# A minibinder on a Brassica U-box protein

The surface covered by the binder runs from an N-terminal loop, across a helical patch rich in aromatic and aliphatic side chains, to a C-terminal helix and its charged tail. It belongs to a U-box domain-containing protein from Brassica, and the binder is a 76-residue design with three helices. All structures here are computed, and each effect reflects a prediction of interface quality rather than a measurement.

Target sequence: MGTETYITVPSFFKCPISLDVMRSPVSLCTGVTYDRASIQRWLDGGNNTCPATMQVLRTKEFIPNLTLQRLIKAWSDSVGRYAAASPPPDPTLKEVNESLRRLSLEKDDC

Starting binder: SKDAEAILAIKIAMDFVRQGDYLNALIFLRILVRMLEDDKRAKEKGEPEDKRLSKRIRREAIRVIKEISRILEAAQ

Co-folded model of the target and the binder:
């Protein structure tokens, strides 16, 4: 399969349980991130394991993954503008190169 | 942190390139460019270091954008 003109959801953004884009990514003590609703349902069903690793959890506490949440939002905003325009990919590469040129001109040589 | 977001965006862009998915790599190049533009504005406003990209991460982002752009141009 060659490159398609589809928007692909990065695998890193998908919840291992729901296989959908995470709305509220949270991390377990195993280091695996899930959508909060999905992992909560898993735990509420009487499970005490991390679904992806099958490890028994030392704690059922989970920590919001704000870095991932912010990047998913940035991606979602970008995809919305791109999909609404439905342009060919070539103009987008030209935009990237032009923006980078402006950043280099306004920044000391680095 | 801003550095963590940029590092992750770089990783994802490179993963898409490795897969040959150049459209989606380009989407993440645009995200990186926006992070650099936002950082430039934050610097101009005098925002504290915790709301800006480190110099090292800015350099890495620029290097990755240039490298992936070369790959995408070669693949046209």

At the start, the binder's first helix lies against the target's Pro10, Phe12, Phe13 and Leu71. Its second runs past the target's Trp75 toward Leu103, and its third covers the target's Leu93 and Leu100. Each round makes substitutions in the incumbent, the best binder so far, and is compared with it.

## Along the target's C-terminal helix

Round 1. After R30N, in the binder's second helix, the predicted affinity for the target is higher. Arg30 packs against the target's Thr92 but also brings its positive charge close to the target's Arg81. The short, neutral Asn30 only grazes the target's Pro91 and Val96, so relief of repulsion is a plausible explanation. The binder's Leu26 also settles onto the target's Pro91. R30N is carried forward.

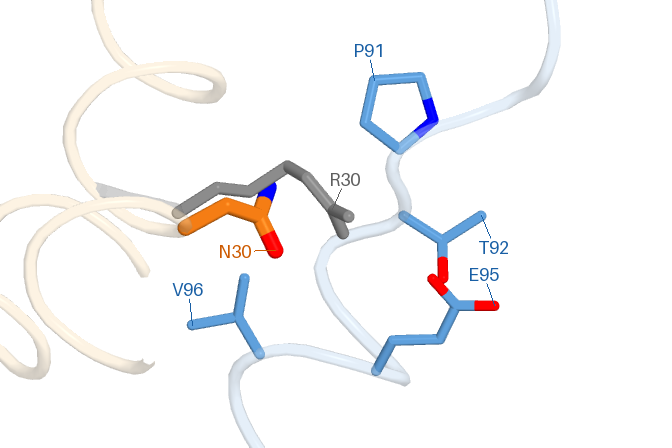
R30N near the target's Pro91, Thr92, Glu95 and Val96, with the old side chain gray, the new one orange and target residues blue. In every panel, a dashed line is a polar contact in that particular model; the text follows the consensus of the predictions, so the two can differ.

Round 2. In this model, L36W with I65L appears to leave the binder better at binding the target. Trp36, in the second helix, rests on the target's Leu103 as the leucine did. In the third helix, Leu65 keeps the isoleucine's contact with the target's Leu100 and adds Ser99. The target's Ser99 also exchanges a hydrogen bond with the binder's Glu37 for one with Asn30. Fuller hydrophobic coverage of this helix may account for the gain, though neither substitution can be credited alone. Both enter the incumbent.

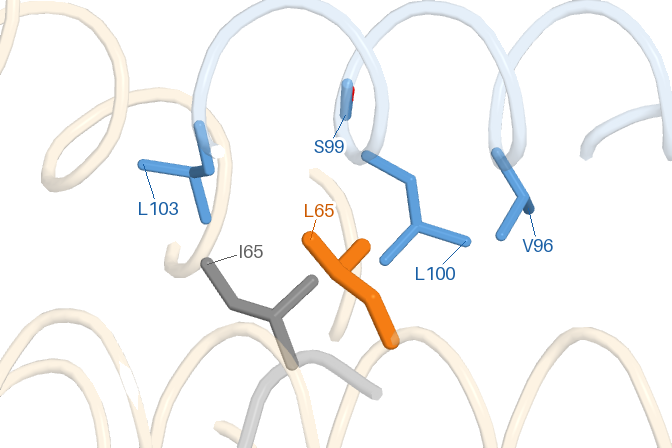
I65L beside the target's Val96, Ser99, Leu100 and Leu103.

## The target's loops and charged tail

Round 3. For this binder, L23F with K55R is predicted to be binding-neutral. Phe23, early in the second helix, retains the leucine's packing on the target's Tyr82 and Pro88 and also reaches Ile7. In the third helix, Lys55 lies against the target's Asp109, whereas Arg55 only brushes the tail. Both substitutions preserve the character of the side chain, which may be why little changes. The incumbent stays.

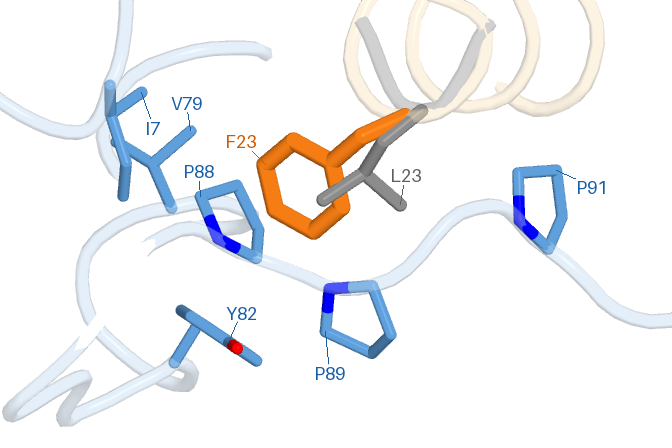
L23F among the target's Ile7, Val79, Tyr82, Pro88, Pro89 and Pro91.

Round 4. D21Y appears strongly detrimental to predicted binding. Position 21 lies in the loop before the binder's second helix, and both aspartate and tyrosine make only glancing contact with the target's Thr8. Nearby, however, the binder's Asn24 loses its hydrogen bond to the target's Trp75. Aspartate often stabilizes the start of a helix, so the cost may come indirectly, through the positioning of Asn24. The substitution is dropped.

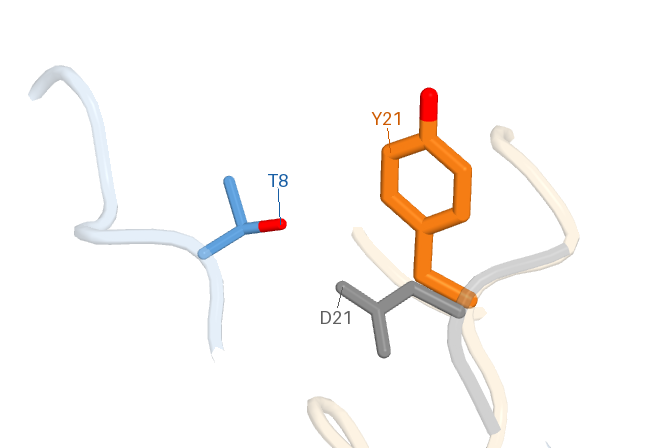
D21Y next to the target's Thr8.

Round 5. With Y22K and L26V, the binder is predicted to bind far more weakly than the incumbent. Both positions, early in the second helix, still pack on the target's Pro91, but the shorter Val26 no longer reaches the target's Val96. The binder's Phe28 and Ile31 also lose contact with the target's Leu71. Giving up an aromatic ring and shortening a leucine probably thins the hydrophobic packing, although their shares cannot be separated. Neither is kept.

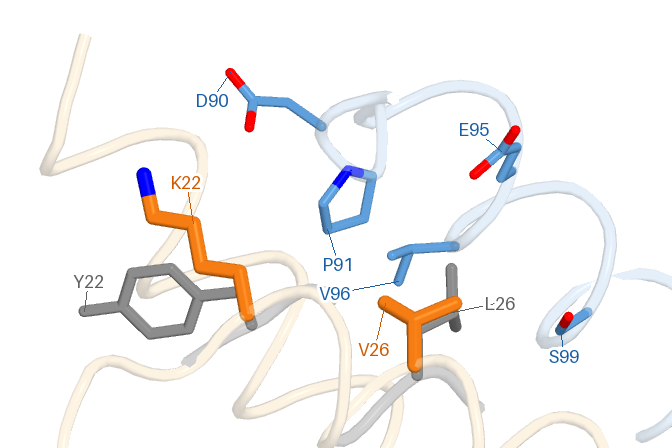
L26V and Y22K near the target's Asp90, Pro91, Glu95, Val96 and Ser99.

Round 6. Once K43R and K55R are introduced, the modelled binder becomes neither tighter nor weaker. Lys43, late in the second helix, skims the target's Asp108, and Lys55 lies against the target's Asp109. Neither arginine holds a steady contact with the target, which suggests that these peripheral lysine contacts contribute little. The incumbent is unchanged.

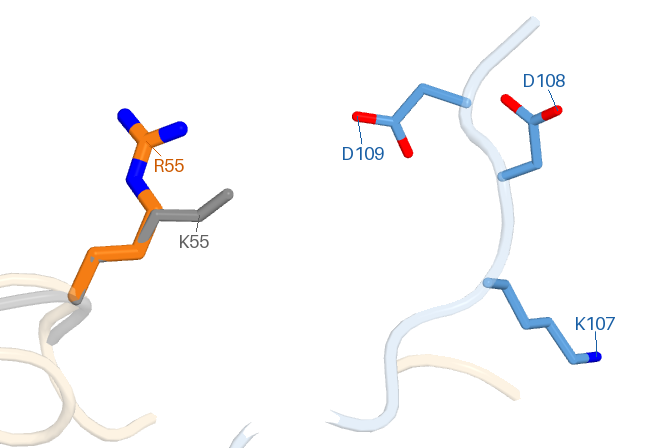
K55R by the target's Lys107, Asp108 and Asp109.

## The central patch and the edges of the interface

Round 7. After I27E and L53V, the predicted affinity is much lower. Ile27, in the second helix, sits loosely against the target's Trp75, Ser78, Val79 and Tyr82. Glu27 gains a hydrogen bond to the target's Ser78 and a salt bridge with Arg81, but the binder's Asn24 loses its hydrogen bonds to the target's Thr8 backbone and Trp75. Loop position 53 makes no steady target contact with either side chain. A charge on this largely nonpolar patch is the likelier cause, though it is not tested alone. Both are discarded.

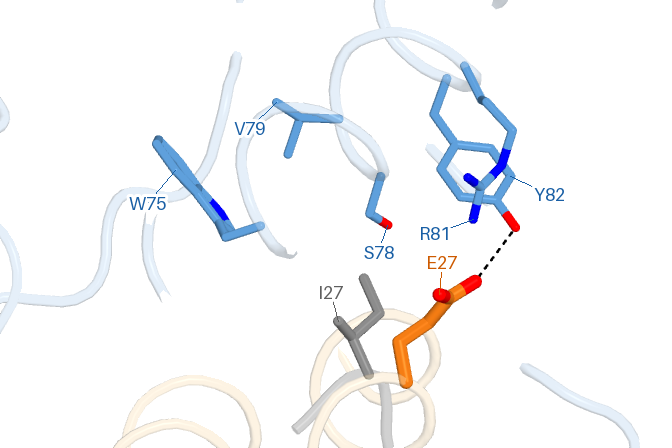
I27E facing the target's Trp75, Ser78, Val79, Arg81 and Tyr82.

Round 8. In this model, D39W appears to leave the binder no better or worse at binding. Position 39 lies late in the second helix, and neither aspartate nor tryptophan engages the target steadily. The large ring apparently finds no surface to cover, and the incumbent remains.

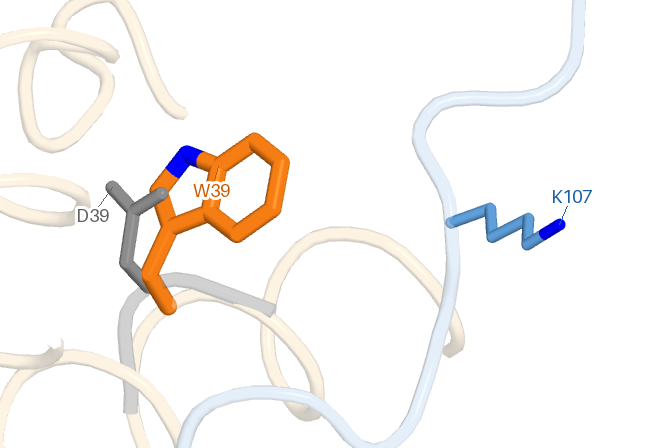
D39W near the target's Lys107.

Round 9. R58M with L72E, both in the third helix, is predicted to hinder binding. Arg58 donates a hydrogen bond to the backbone of the target's Leu103, which methionine cannot replace. Leu72 packs on the target's Pro91 and Leu93, while the charged Glu72 hardly meets Leu93. The hydrogen bonds from the binder's Asn24 and Asn30 to the target's Trp75 and Ser99, respectively, also disappear. Either substitution could explain the decline, and neither is retained.

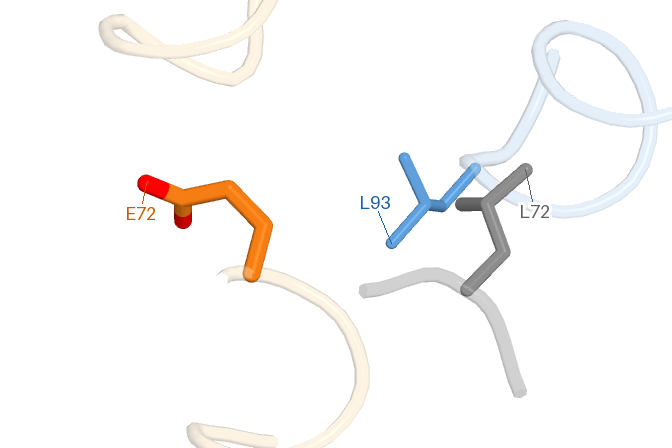
L72E beside the target's Leu93, with the old binder laid onto the new pose.

Round 10. I27W appears highly detrimental to computed binding. Where the isoleucine makes light contact, Trp27 packs on the target's Ala74 and Trp75. Its neighbors in the binder give way: Ile31 loses those same target residues, and Phe28 loses the target's Leu71. The ring seems too large for the space, gaining its contacts by displacing existing ones. Ile27 stays.

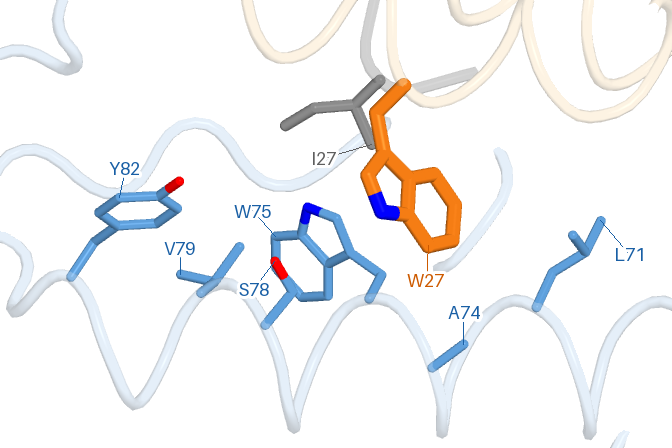
I27W against the target's Leu71, Ala74, Trp75, Ser78, Val79 and Tyr82.

Round 11. With K55R alone, the binder is predicted to bind about as strongly as the incumbent. The lysine's contact with the target's Asp109 goes, and the arginine forms no steady replacement. That contact therefore looks dispensable, and the result implies that L23F also had little effect in round 3. The incumbent holds.

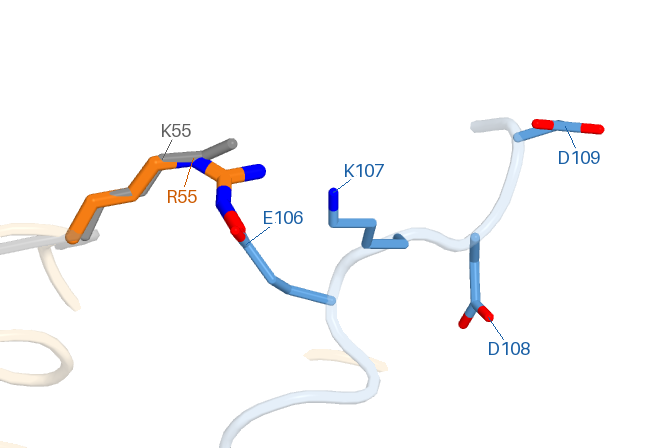
K55R near the target's Glu106, Lys107, Asp108 and Asp109.

Round 12. Once L23M and I27T are introduced, the binder becomes a much weaker one in the prediction. Met23 leaves the target's Tyr82 and lies along Pro88, Pro89 and Pro91, while the smaller, polar Thr27 has no steady target contact. As in round 7, the binder's Asn24 loses its bonds to the target's Thr8 and Trp75, and Phe28 comes off the target's Pro10. L23M may contribute, but the results with glutamate, tryptophan and threonine together suggest that position 27 needs a nonpolar side chain of moderate size. The pair is set aside.

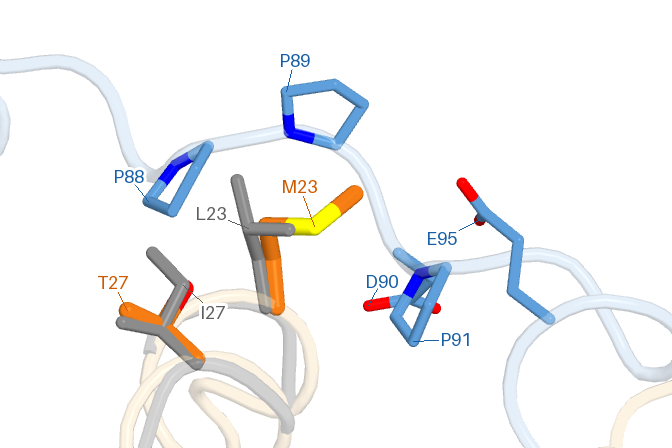
L23M and I27T near the target's Pro88, Pro89, Asp90, Pro91 and Glu95, with the old binder laid onto the new pose.

## The binder's loops and outer helical turns

Round 13. After L53N, the predicted affinity is about the same. Neither leucine nor asparagine makes steady contact with the target from this loop between the second and third helices. Its tolerance adds weight to I27E as the cause of the decline in round 7, although valine remains untested by itself. The incumbent stands.

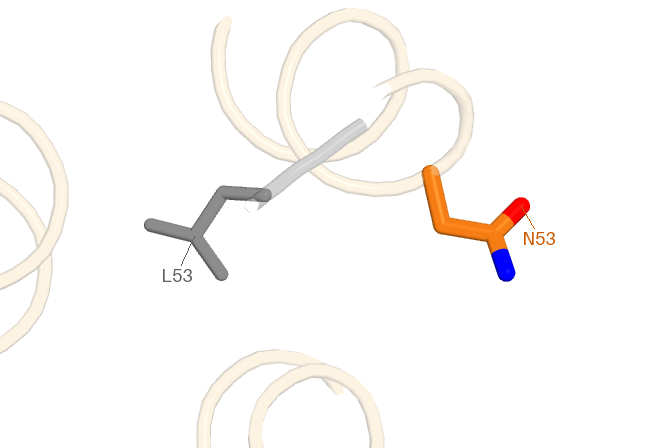
L53N, with the old binder laid onto the new pose and no target residue close enough to be drawn.

Round 14. In this model, K43Q appears to make little difference to binding. The lysine's faint contact with the target's Asp108 gives way to glutamine packing on the target's Lys107. With the arginine of round 6, this suggests that position 43 accepts various long polar side chains. Lys43 is retained.

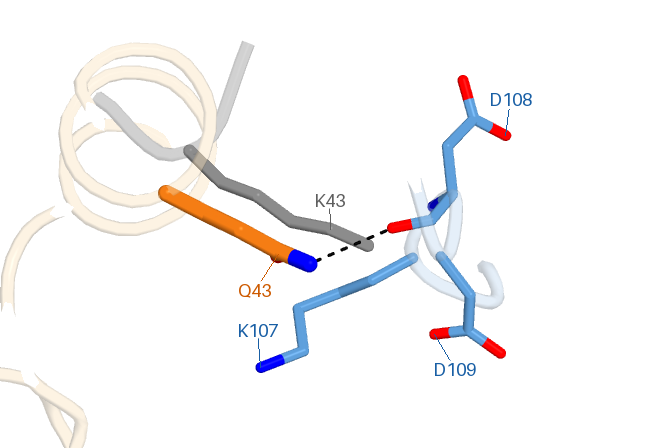
K43Q beside the target's Lys107, Asp108 and Asp109.

Round 15. For this binder, E5T is expected to hinder binding. Glu5, in the first helix, forms a salt bridge with the target's Arg70. The short, uncharged Thr5 packs on the target's Leu71 instead, and the bond between the binder's Asn24 and the target's Trp75 is lost as well. The new packing apparently cannot make up for the charge pair, so Glu5 stays.

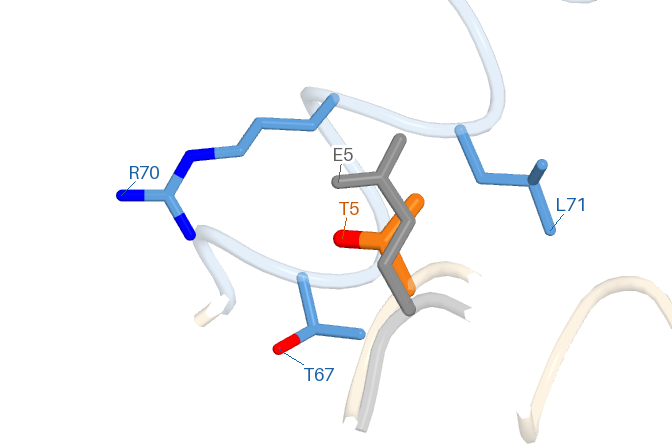
E5T near the target's Thr67, Arg70 and Leu71.

Round 16. D39E appears beneficial to predicted binding. Asp39 has no steady partner on the target, but Glu39, one methylene longer, forms a salt bridge with the target's Lys107. The binder's Trp36 also gains a hydrogen bond to the backbone of the target's Leu103. Since tryptophan at position 39 changed little, the benefit probably requires both reach and negative charge. D39E joins the incumbent.

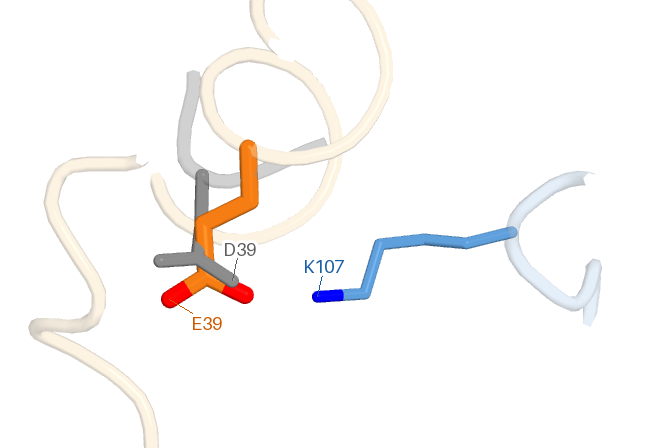
D39E facing the target's Lys107.

Round 17. With D21T, the binder is predicted to bind far more weakly than the incumbent. The aspartate's slight contact with the target's Thr8 disappears, which alone hardly explains so large an effect. As with tyrosine, the binder's Asn24 loses its hydrogen bond to the target's Trp75. That a small polar residue and a large aromatic one share this result points to a specific structural role for aspartate. Asp21 is kept.

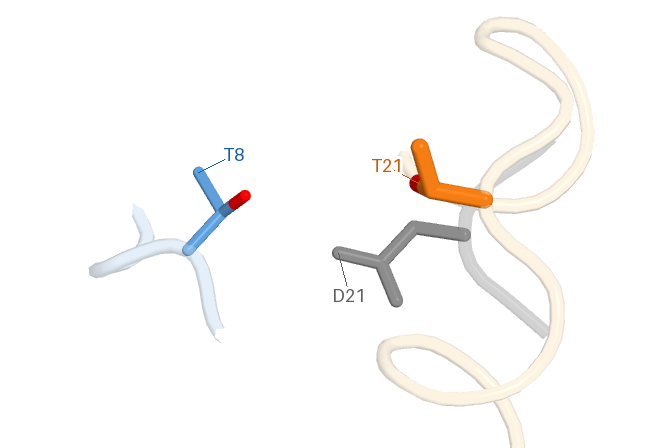
D21T next to the target's Thr8.

## The interface as a whole

The best design is the incumbent from round 16, carrying R30N, L36W, D39E and I65L. It is predicted to bind far better than the starting design, and its interface is modelled with confidence.

Final binder: SKDAEAILAIKIAMDFVRQGDYLNALIFLNILVRMWEDEKRAKEKGEPEDKRLSKRIRREAIRVLKEISRILEAAQ

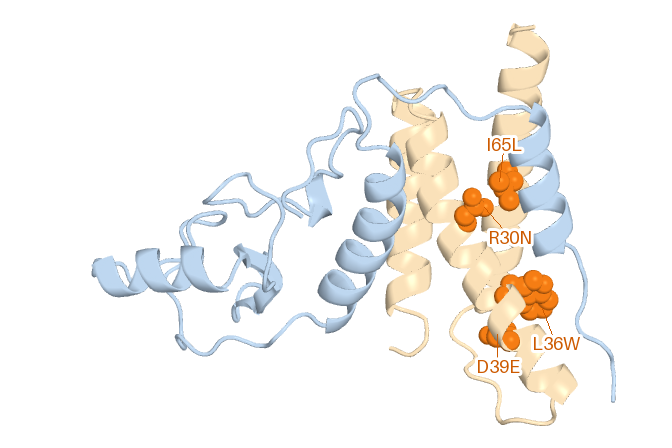
The final complex, with the target pale blue, the binder pale orange and side chains that differ from the start shown as orange spheres.

The predictions favor continuous hydrophobic cover. The binder's Leu8, Ile12, Phe16, Phe28 and Ile31 lie over the target's Pro10, Phe12, Phe13, Leu71 and Trp75, although none is varied here. The binder's Tyr22 and Leu26 cover the target's Pro91, while Trp36, Ile62, Leu65 and Leu72 follow the target's helix from Leu93 to Leu103. Binder position 27 appears to need a medium-sized nonpolar side chain such as isoleucine, and position 23 accepts leucine or phenylalanine.

Among polar residues, the predictions favor Asp21 and Asn24 on the binder; the hydrogen bond from Asn24 to the target's Trp75 is lost in most designs predicted to be weaker. They also favor neutral asparagine at binder position 30, and glutamates at 5 and 39 to reach the target's Arg70 and Lys107. Binder Arg58, which bonds to the target's backbone, seems worth keeping, while positions 43, 53 and 55 look permissive.

The predictions argue against arginine at binder position 30, near the target's Arg81, against replacing Asp21, and against bulk or polarity at position 27. They also discourage trading hydrophobic side chains around the target's Pro91 and Leu93 for shorter or charged ones. A new contact seems to offer little when it displaces the packing and hydrogen bonds already in place.